Q: Which surface of the Shewanella Hpt domain-containing protein does this nanobody cover?

The target is: MEHYQQFLDTLDNDTDMVDIILNMYKEEHGEDIIKIKSSYADKNLDELFHVSHSLKGVISNFFEQEICDLLENIETSSKSGEVPPSEVIDTVCHKIEGLNQQIDKILMS

The starting nanobody is: EVQLQASGGGFVQPGGSLRLSCAASGYTFSDKAMGWFRQAPGKEREFVSAIGGGGDDTTYYADSVKGRFTISRDNSKNTVYLQMNSLRAEDTATYYCAPAVYISSSTNRFLAAYWGQGTQVTVSS

Backbone model:
Amino acid sequence: MEHYQQFLDTLDNDTDMVDIILNMYKEEHGEDIIKIKSSYADKNLDELFHVSHSLKGVISNFFEQEICDLLENIETSSKSGEVPPSEVIDTVCHKIEGLNQQIDKILMS
Amino acid sequence: EVQLQASGGGFVQPGGSLRLSCAASGYTFSDKAMGWFRQAPGKEREFVSAIGGGGDDTTYYADSVKGRFTISRDNSKNTVYLQMNSLRAEDTATYYCAPAVYISSSTNRFLAAYWGQGTQVTVSS
């Protein structure tokens, strides 16, 4: 997690709360990459909007602004009835995969 | 070092209005959701309102304040506001601002650490 220190600072260095929050993220959003890819493949814009909006709200907890900007692009396109560019889908899924690997490392340490 | 300063409380009559302010420093304010929480004597701290960060200005309200309170933010001033209208006796509490963590979309719950001493709001005839 690139911005872990800011996240920890805004929780007054409560590592127990950090662990709770990161585990809840894994439970609720650990499969969101799959949901994004399948919704995109099916051109299911309602589902693509829902998953991107929900995930953006939770990712913003981690100061991951670049991921949030990509999710907003997907959200806005889907809401307006437009299929997002495949490059945006591919980039956001790659970045979320990297974030999830960093979260796993934090939880195992 | 993260610092948060809530202000703007006071004494008002039922039906009155107050505007709370919260100045923040020590982190990338614009990226982070911000929340207002309150605690009455003898009660647990409860969620009042939150506003998203990172370009997502979605607003959230506890059912007890919907339609009466309005949250907003000014990222150029690192400040979050709570406009409180139609105040009632049950709104009497110490109000706290904090960087907020969005827990679940199904419950719209937020968590926060405790920051500062808050600002007192007292609604009495």
């Amino acid at each position: 997690m690139e911005h872990y220190q800011q996240f920890l600072d805004t929780l007054d260095n409560d590592t127990d709360m950090v662990d709770i929050i990161l585990n809840m993220y894994k439970e609720e959003h650990g499969e969101d990459i799959i949901k994004i890819k399948s919704s995109y493949a099916d051109k299911n814009l309602d589902e693509l909007f829902h998953v991107s909006h929900s995930l953006k709200g939770v990712i913003s907890n981690f100061f991951e602004q670049e991921i949030c900007d990509l999710l907003e692009n997907i959200e806005t396109s889907s809401k307006s009835g437009e299929v997002p560019p495949s490059e945006v889908i591919d980039t956001v899924c790659h970045k979320i995969e990297g974030l999830n690997q960093q979260i796993d490392k934090i939880l195992m340490s | 070092e993260v610092q948060l300063q809530a202000s703007g409380g006071g004494f008002v009559q039922p039906g009155g209005s107050l505007r709370l302010s919260c100045a923040a420093s020590g982190y990338t304010f614009s990226d982070k959701a911000m929340g207002w929480f309150r605690q009455a004597p003898g009660k647990e701290r409860e969620f009042v309102s939150a506003i998203g960060g990172g370009g997502d200005d979605t607003t959230y309200y506890a059912d007890s304040v919907k339609g009466r309170f309005t949250i907003s933010r000014d990222n150029s001033k690192n400040t979050v506001y709570l406009q409180m209208n139609s105040l009632r006796a049950e709104d009497t509490a110490t109000y706290y601002c904090a960087p907020a963590v969005y827990i679940s979309s199904s419950t719209n719950r937020f968590l926060a650490a405790y920051w500062g001493q808050g600002t007192q709001v007292t609604v009495s005839s």

A: A mostly helical face, where the target's hydrophobic Leu11, Met17, Ile21 and Phe63 lie among polar residues such as Thr10, Asp12, Asn61 and Gln65. All structures and binding effects described here are computed, not measured. Numbering runs sequentially along each chain, without an antibody scheme.

Q: What does S105I do in the binder's CDR3?

A: The predicted effect is negative. Ser105 only grazes target Ser54, and with isoleucine there is no reliably placed complex. A small polar residue may suit this spot better.

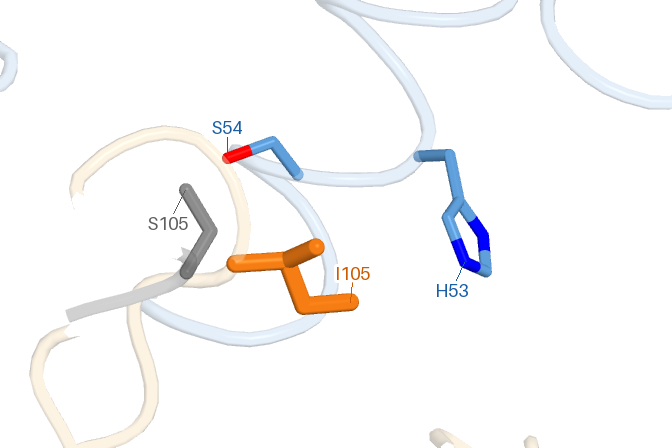
S105I near target His53 and Ser54, with the old side chain gray, the new one orange and target residues blue. The close-ups each come from a single predicted structure, whose polar contacts are dashed; only those that persist from model to model count as bonds in the text.

Q: And I103D with S105Q, both in CDR3?

A: This variant is expected to be a much weaker binder. Ile103 rests against target Met24 and Ser105 brushes Ser54, while the new contacts are uncertain. A charge beside methionine could be costly, but neither replacement is isolated.

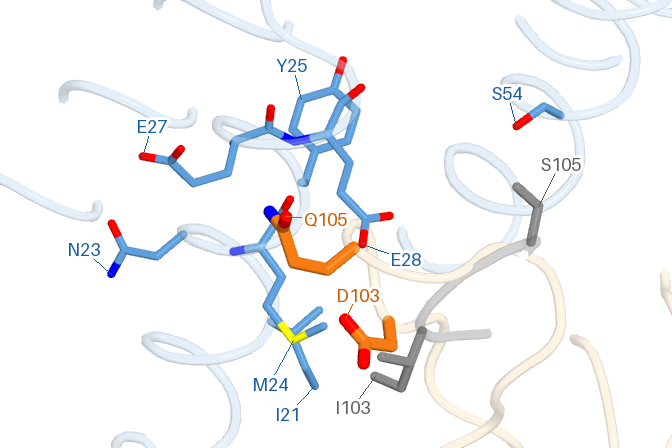
I103D and S105Q laid onto the earlier pose, near target Met24, Glu28 and Ser54.

Q: What about D31T in CDR1?

A: The calculation favors it, and it becomes the running best. Asp31 lies against target Phe63 and Gln65. Threonine keeps the Phe63 contact and hydrogen-bonds to Gln65, so a compact, neutral side chain with a hydroxyl seems to suit both neighbors.

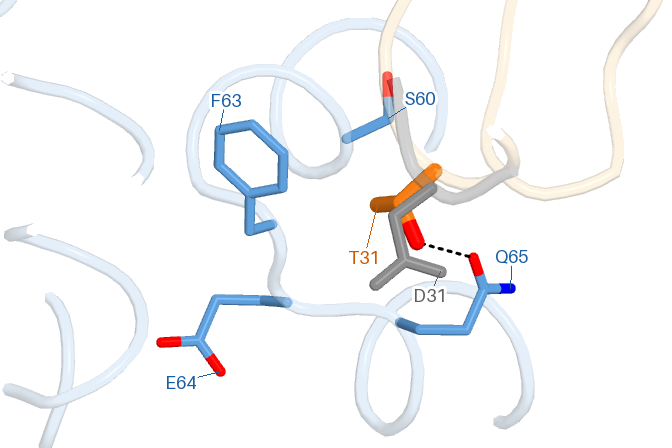
D31T beside target Phe63 and Gln65.

Q: Suppose T28H in CDR1 and Y114R in CDR3 are added?

A: The predicted effect is positive, and both join Thr31 in the running best. His28 loses threonine's side-chain hydrogen bond to target Gln6 but keeps the backbone one and the Phe63 contact. Arg114 touches target Thr10 and Asp12, as tyrosine does, and adds a salt bridge to Asp12. That pairing plausibly helps, though this variant alone cannot assign credit.

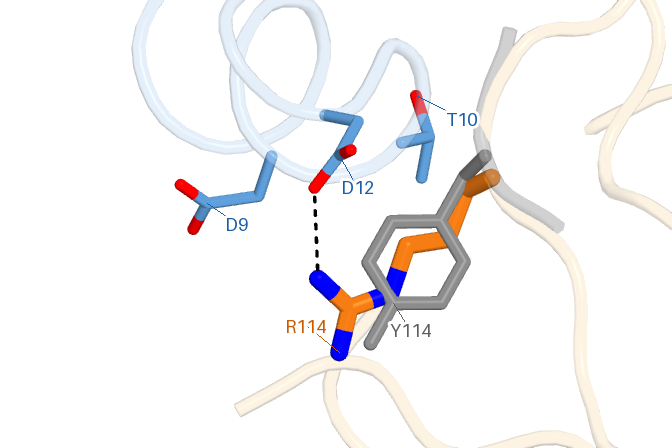
Y114R beside target Asp9, Thr10 and Asp12.

Q: How does T31H fare?

A: It is strongly disfavored by the calculation. Histidine still meets target Phe63 and Gln65, but threonine's hydrogen bond to Gln65 disappears. Aspartate lacks that bond too, which suggests it is threonine's advantage.

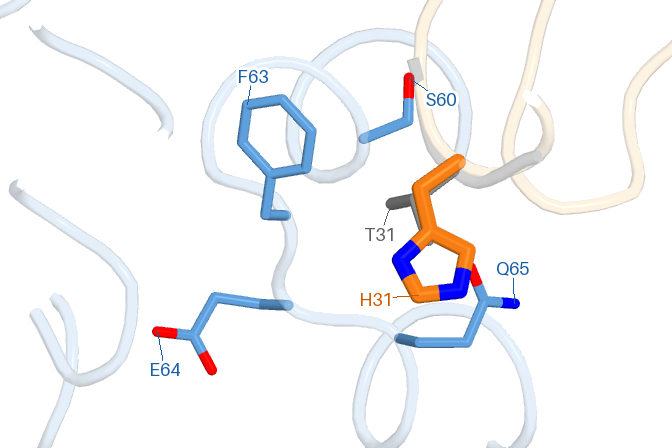
T31H beside target Phe63 and Gln65.

Q: What happens with I103M?

A: A much weaker binder is expected. In the running best, Ile103 only skims target Ile21, Met24 and Glu28, and the methionine variant has no dependable placement. Such light contacts do not explain the loss; isoleucine's branched shape may support the loop.

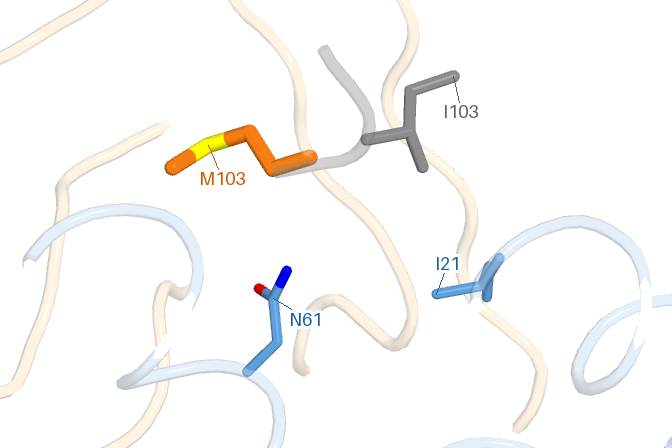
I103M laid onto the earlier pose, near target Ile21 and Asn61.

Q: And Y102F together with S105Q in CDR3?

A: The calculation disfavors the pair. Phe102 keeps the backbone hydrogen bond to target Asn61 but loses tyrosine's packing against Gly57 and Val58. In the running best, Ser105 hydrogen-bonds to target Glu28 through backbone and side chain, and glutamine trades this for a bond to Ser54. Either loss could matter.

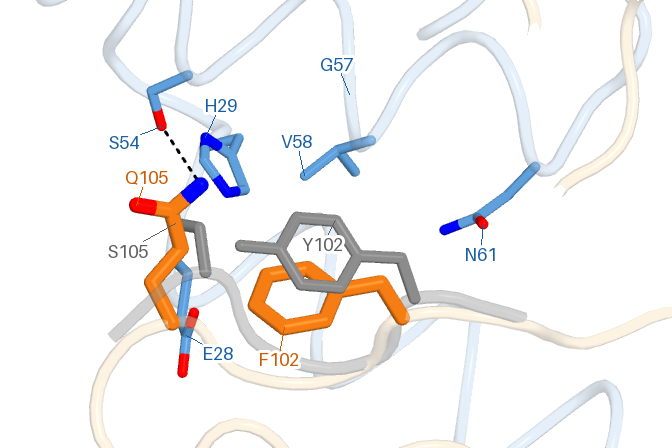
Y102F and S105Q among target Glu28, Ser54, Gly57, Val58 and Asn61.

Q: What of G53R in CDR2 with Y102L?

A: The predicted effect is strongly negative. Gly53 just reaches target Ser60, and Tyr102 engages Gly57, Val58 and Asn61; the variant cannot be positioned with confidence. Arginine may crowd the site, or leucine may be a poor substitute for the flat ring.

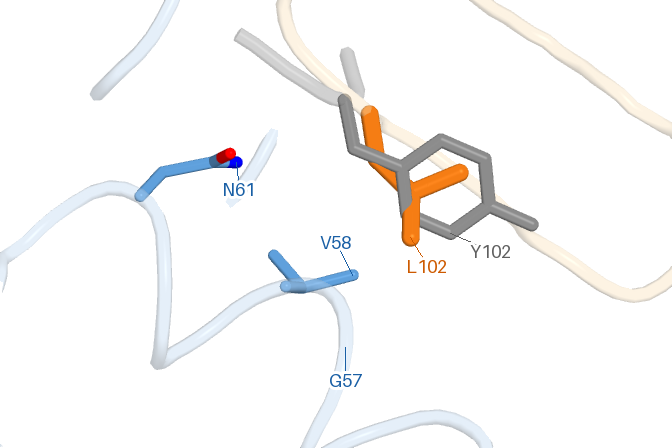
Y102L beside target Gly57, Val58 and Asn61.

Q: What does A113K do in CDR3?

A: The predicted effect is about neutral, so alanine stays. Lysine keeps alanine's contacts with target Leu11 and Met17 and adds a salt bridge to Asp14. The cost of desolvating and ordering a flexible charged chain may cancel that gain.

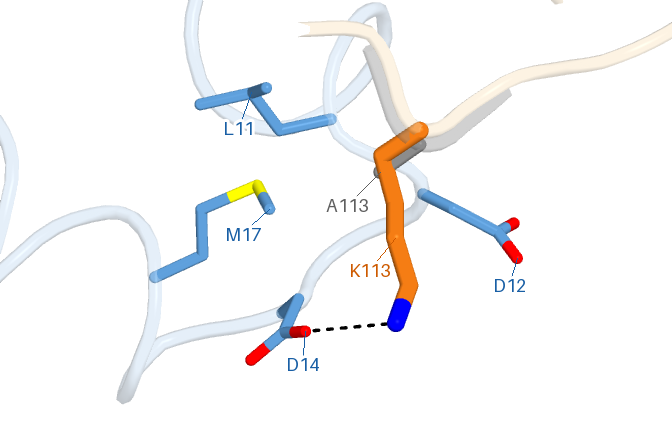
A113K near target Leu11, Asp14 and Met17.

Q: What if R114Y restores the original tyrosine?

A: That variant is expected to bind much more weakly. Arginine's packing against target Thr10 and salt bridge to Asp12 give way to an uncertain arrangement. Because His28 is retained, this isolates arginine's advantage over tyrosine in the running best.

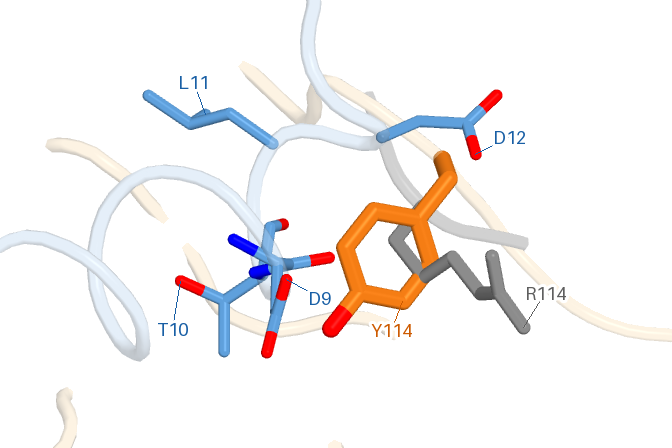
R114Y laid onto the earlier pose, near target Thr10 and Asp12.

Q: How about Y27F and K32G in CDR1?

A: Together they are heavily disfavored by the calculation. Phe27 preserves the contacts with target Thr10 and Phe63. Lys32 hydrogen-bonds to the backbone of target Asn61 and leans on Phe63, whereas glycine merely grazes Ser60 and Phe63. Binder His28 also loses its Phe63 contact. This points toward K32G without isolating it.

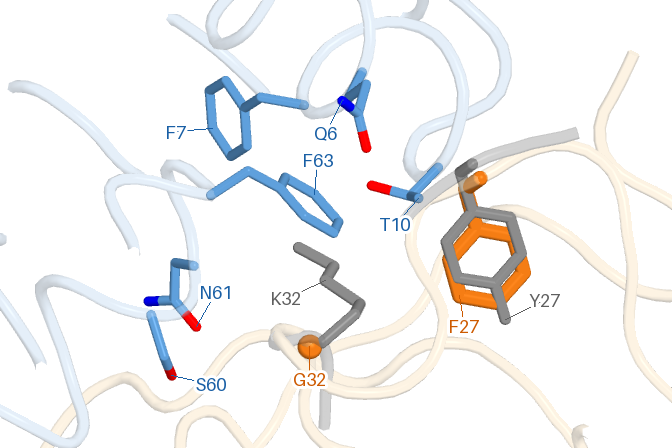
Y27F and K32G near target Thr10, Asn61 and Phe63.

Q: And L111V in CDR3?

A: Its predicted effect is sharply negative. Leu111 makes only glancing contact with target Met17 and Ile21, and valine leaves the complex poorly defined. The contacts do not account for so large a change.

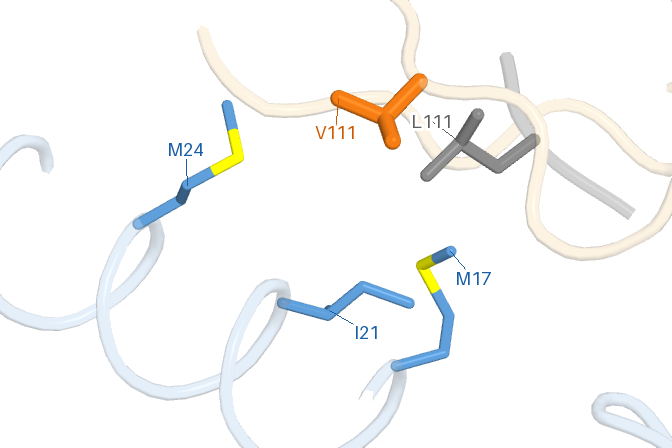
L111V near target Met17, Ile21 and Met24.

Q: What comes of H28T with A113L?

A: The pair is expected to give a far weaker binder. His28 contacts target Gln6 and Phe63, and Ala113 sits against Leu11 and Met17; no trustworthy new contacts emerge. Since lysine is tolerated at 113, size alone is an unlikely cause. Leucine's branching or the loss of histidine could be responsible.

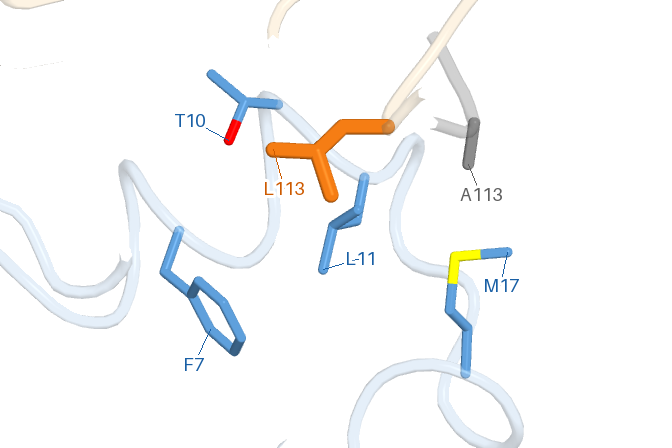
A113L laid onto the earlier pose, near target Leu11 and Met17.

Q: What about G54Q in CDR2?

A: The calculation strongly disfavors it. Gly54 lightly touches target Lys56, Ser60, Gln65 and Cys68, while glutamine hydrogen-bonds to Gln65 and Asp69 and rests on Cys68. These added contacts do not explain the result. The loop may need a backbone shape that glycine adopts more easily.

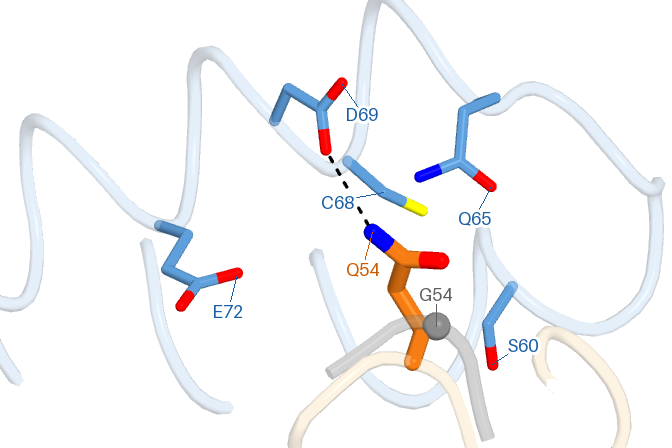
G54Q beside target Gln65, Cys68 and Asp69.

Q: And Y27F paired with R114W?

A: Predicted binding is essentially unchanged, and neither is carried forward. Phe27 again keeps target Thr10 and Phe63. Trp114 lies against target Asp12, without arginine's salt bridge or Thr10 contact. The bridge therefore seems dispensable in this pairing, and the contacts leave unclear why tryptophan fares better than tyrosine.

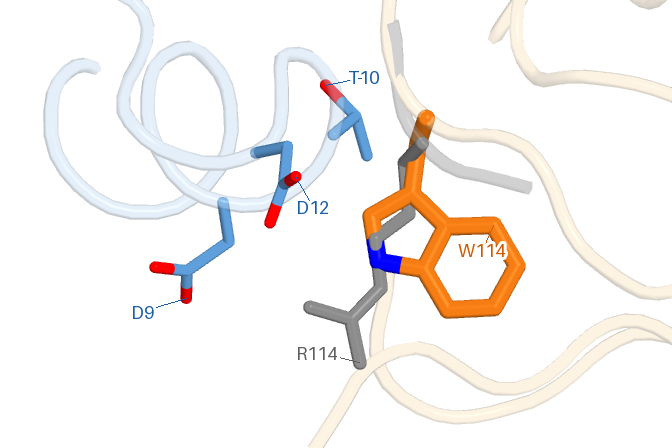
R114W beside target Asp9, Thr10 and Asp12.

Q: How does G54S in CDR2 do with P99R in CDR3?

A: The predicted effect is large and negative. Gly54 sits lightly by target Gln65 and its neighbors, and Pro99 rests on Thr10; the variant has no convincing placement. Glycine and proline both shape backbones, so either replacement might distort a loop.

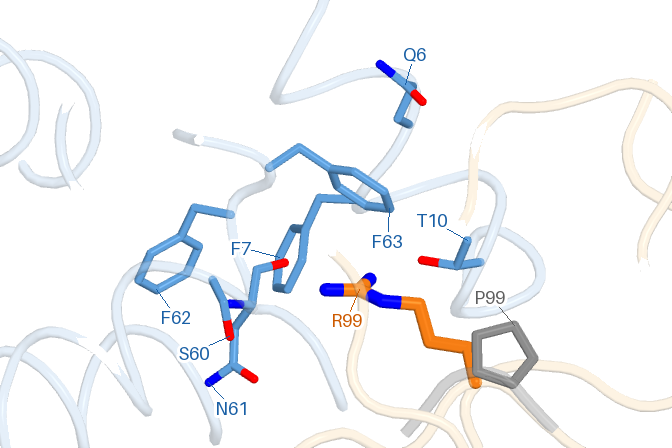
P99R laid onto the earlier pose, near target Thr10, Asn61 and Phe63.

Q: Which design comes out best overall?

A: The one carrying T28H, D31T and Y114R. It is expected to be a much stronger binder than the start, and its modelled interface is moderately confident.

Its sequence is: EVQLQASGGGFVQPGGSLRLSCAASGYHFSTKAMGWFRQAPGKEREFVSAIGGGGDDTTYYADSVKGRFTISRDNSKNTVYLQMNSLRAEDTATYYCAPAVYISSSTNRFLAARWGQGTQVTVSS

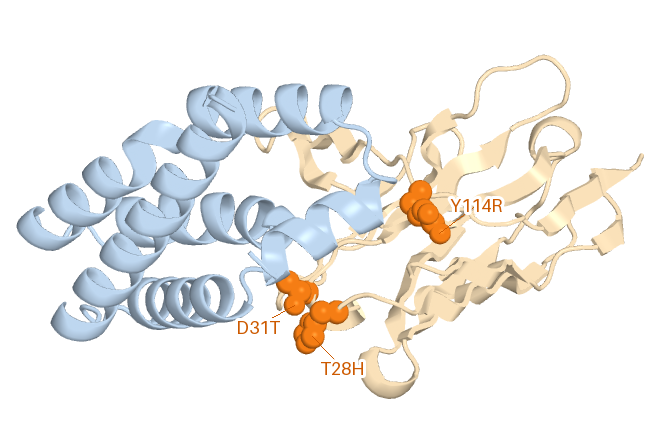
The final complex, with the target pale blue, the binder pale orange and the side chains from T28H, D31T and Y114R as orange spheres.

Q: So what does this target want from a binder?

A: The predictions favor surrounding target Phe63 with the binder's Tyr27, His28, Thr31 and Lys32, with the compact Thr31 hydrogen-bonding to target Gln65 and Lys32 to the Asn61 backbone. In CDR3, they favor hydrophobic Val101 against target Leu11 and Ile21, Tyr102 over Gly57 and Val58, and small polar serines at 104 to 106 bonding to target Glu28. Beside target Asp12, arginine at 114 is preferred to tyrosine, though tryptophan is tolerated alongside Phe27.

They argue against histidine at binder position 31, glutamine in place of Gly54, and even conservative replacements of the lightly contacting Ile103 and Leu111. Replacing Lys32, Gly53, Pro99 or Tyr102 also looks risky, on evidence from paired changes only. An extra hydrogen bond or salt bridge does not by itself ensure stronger predicted binding.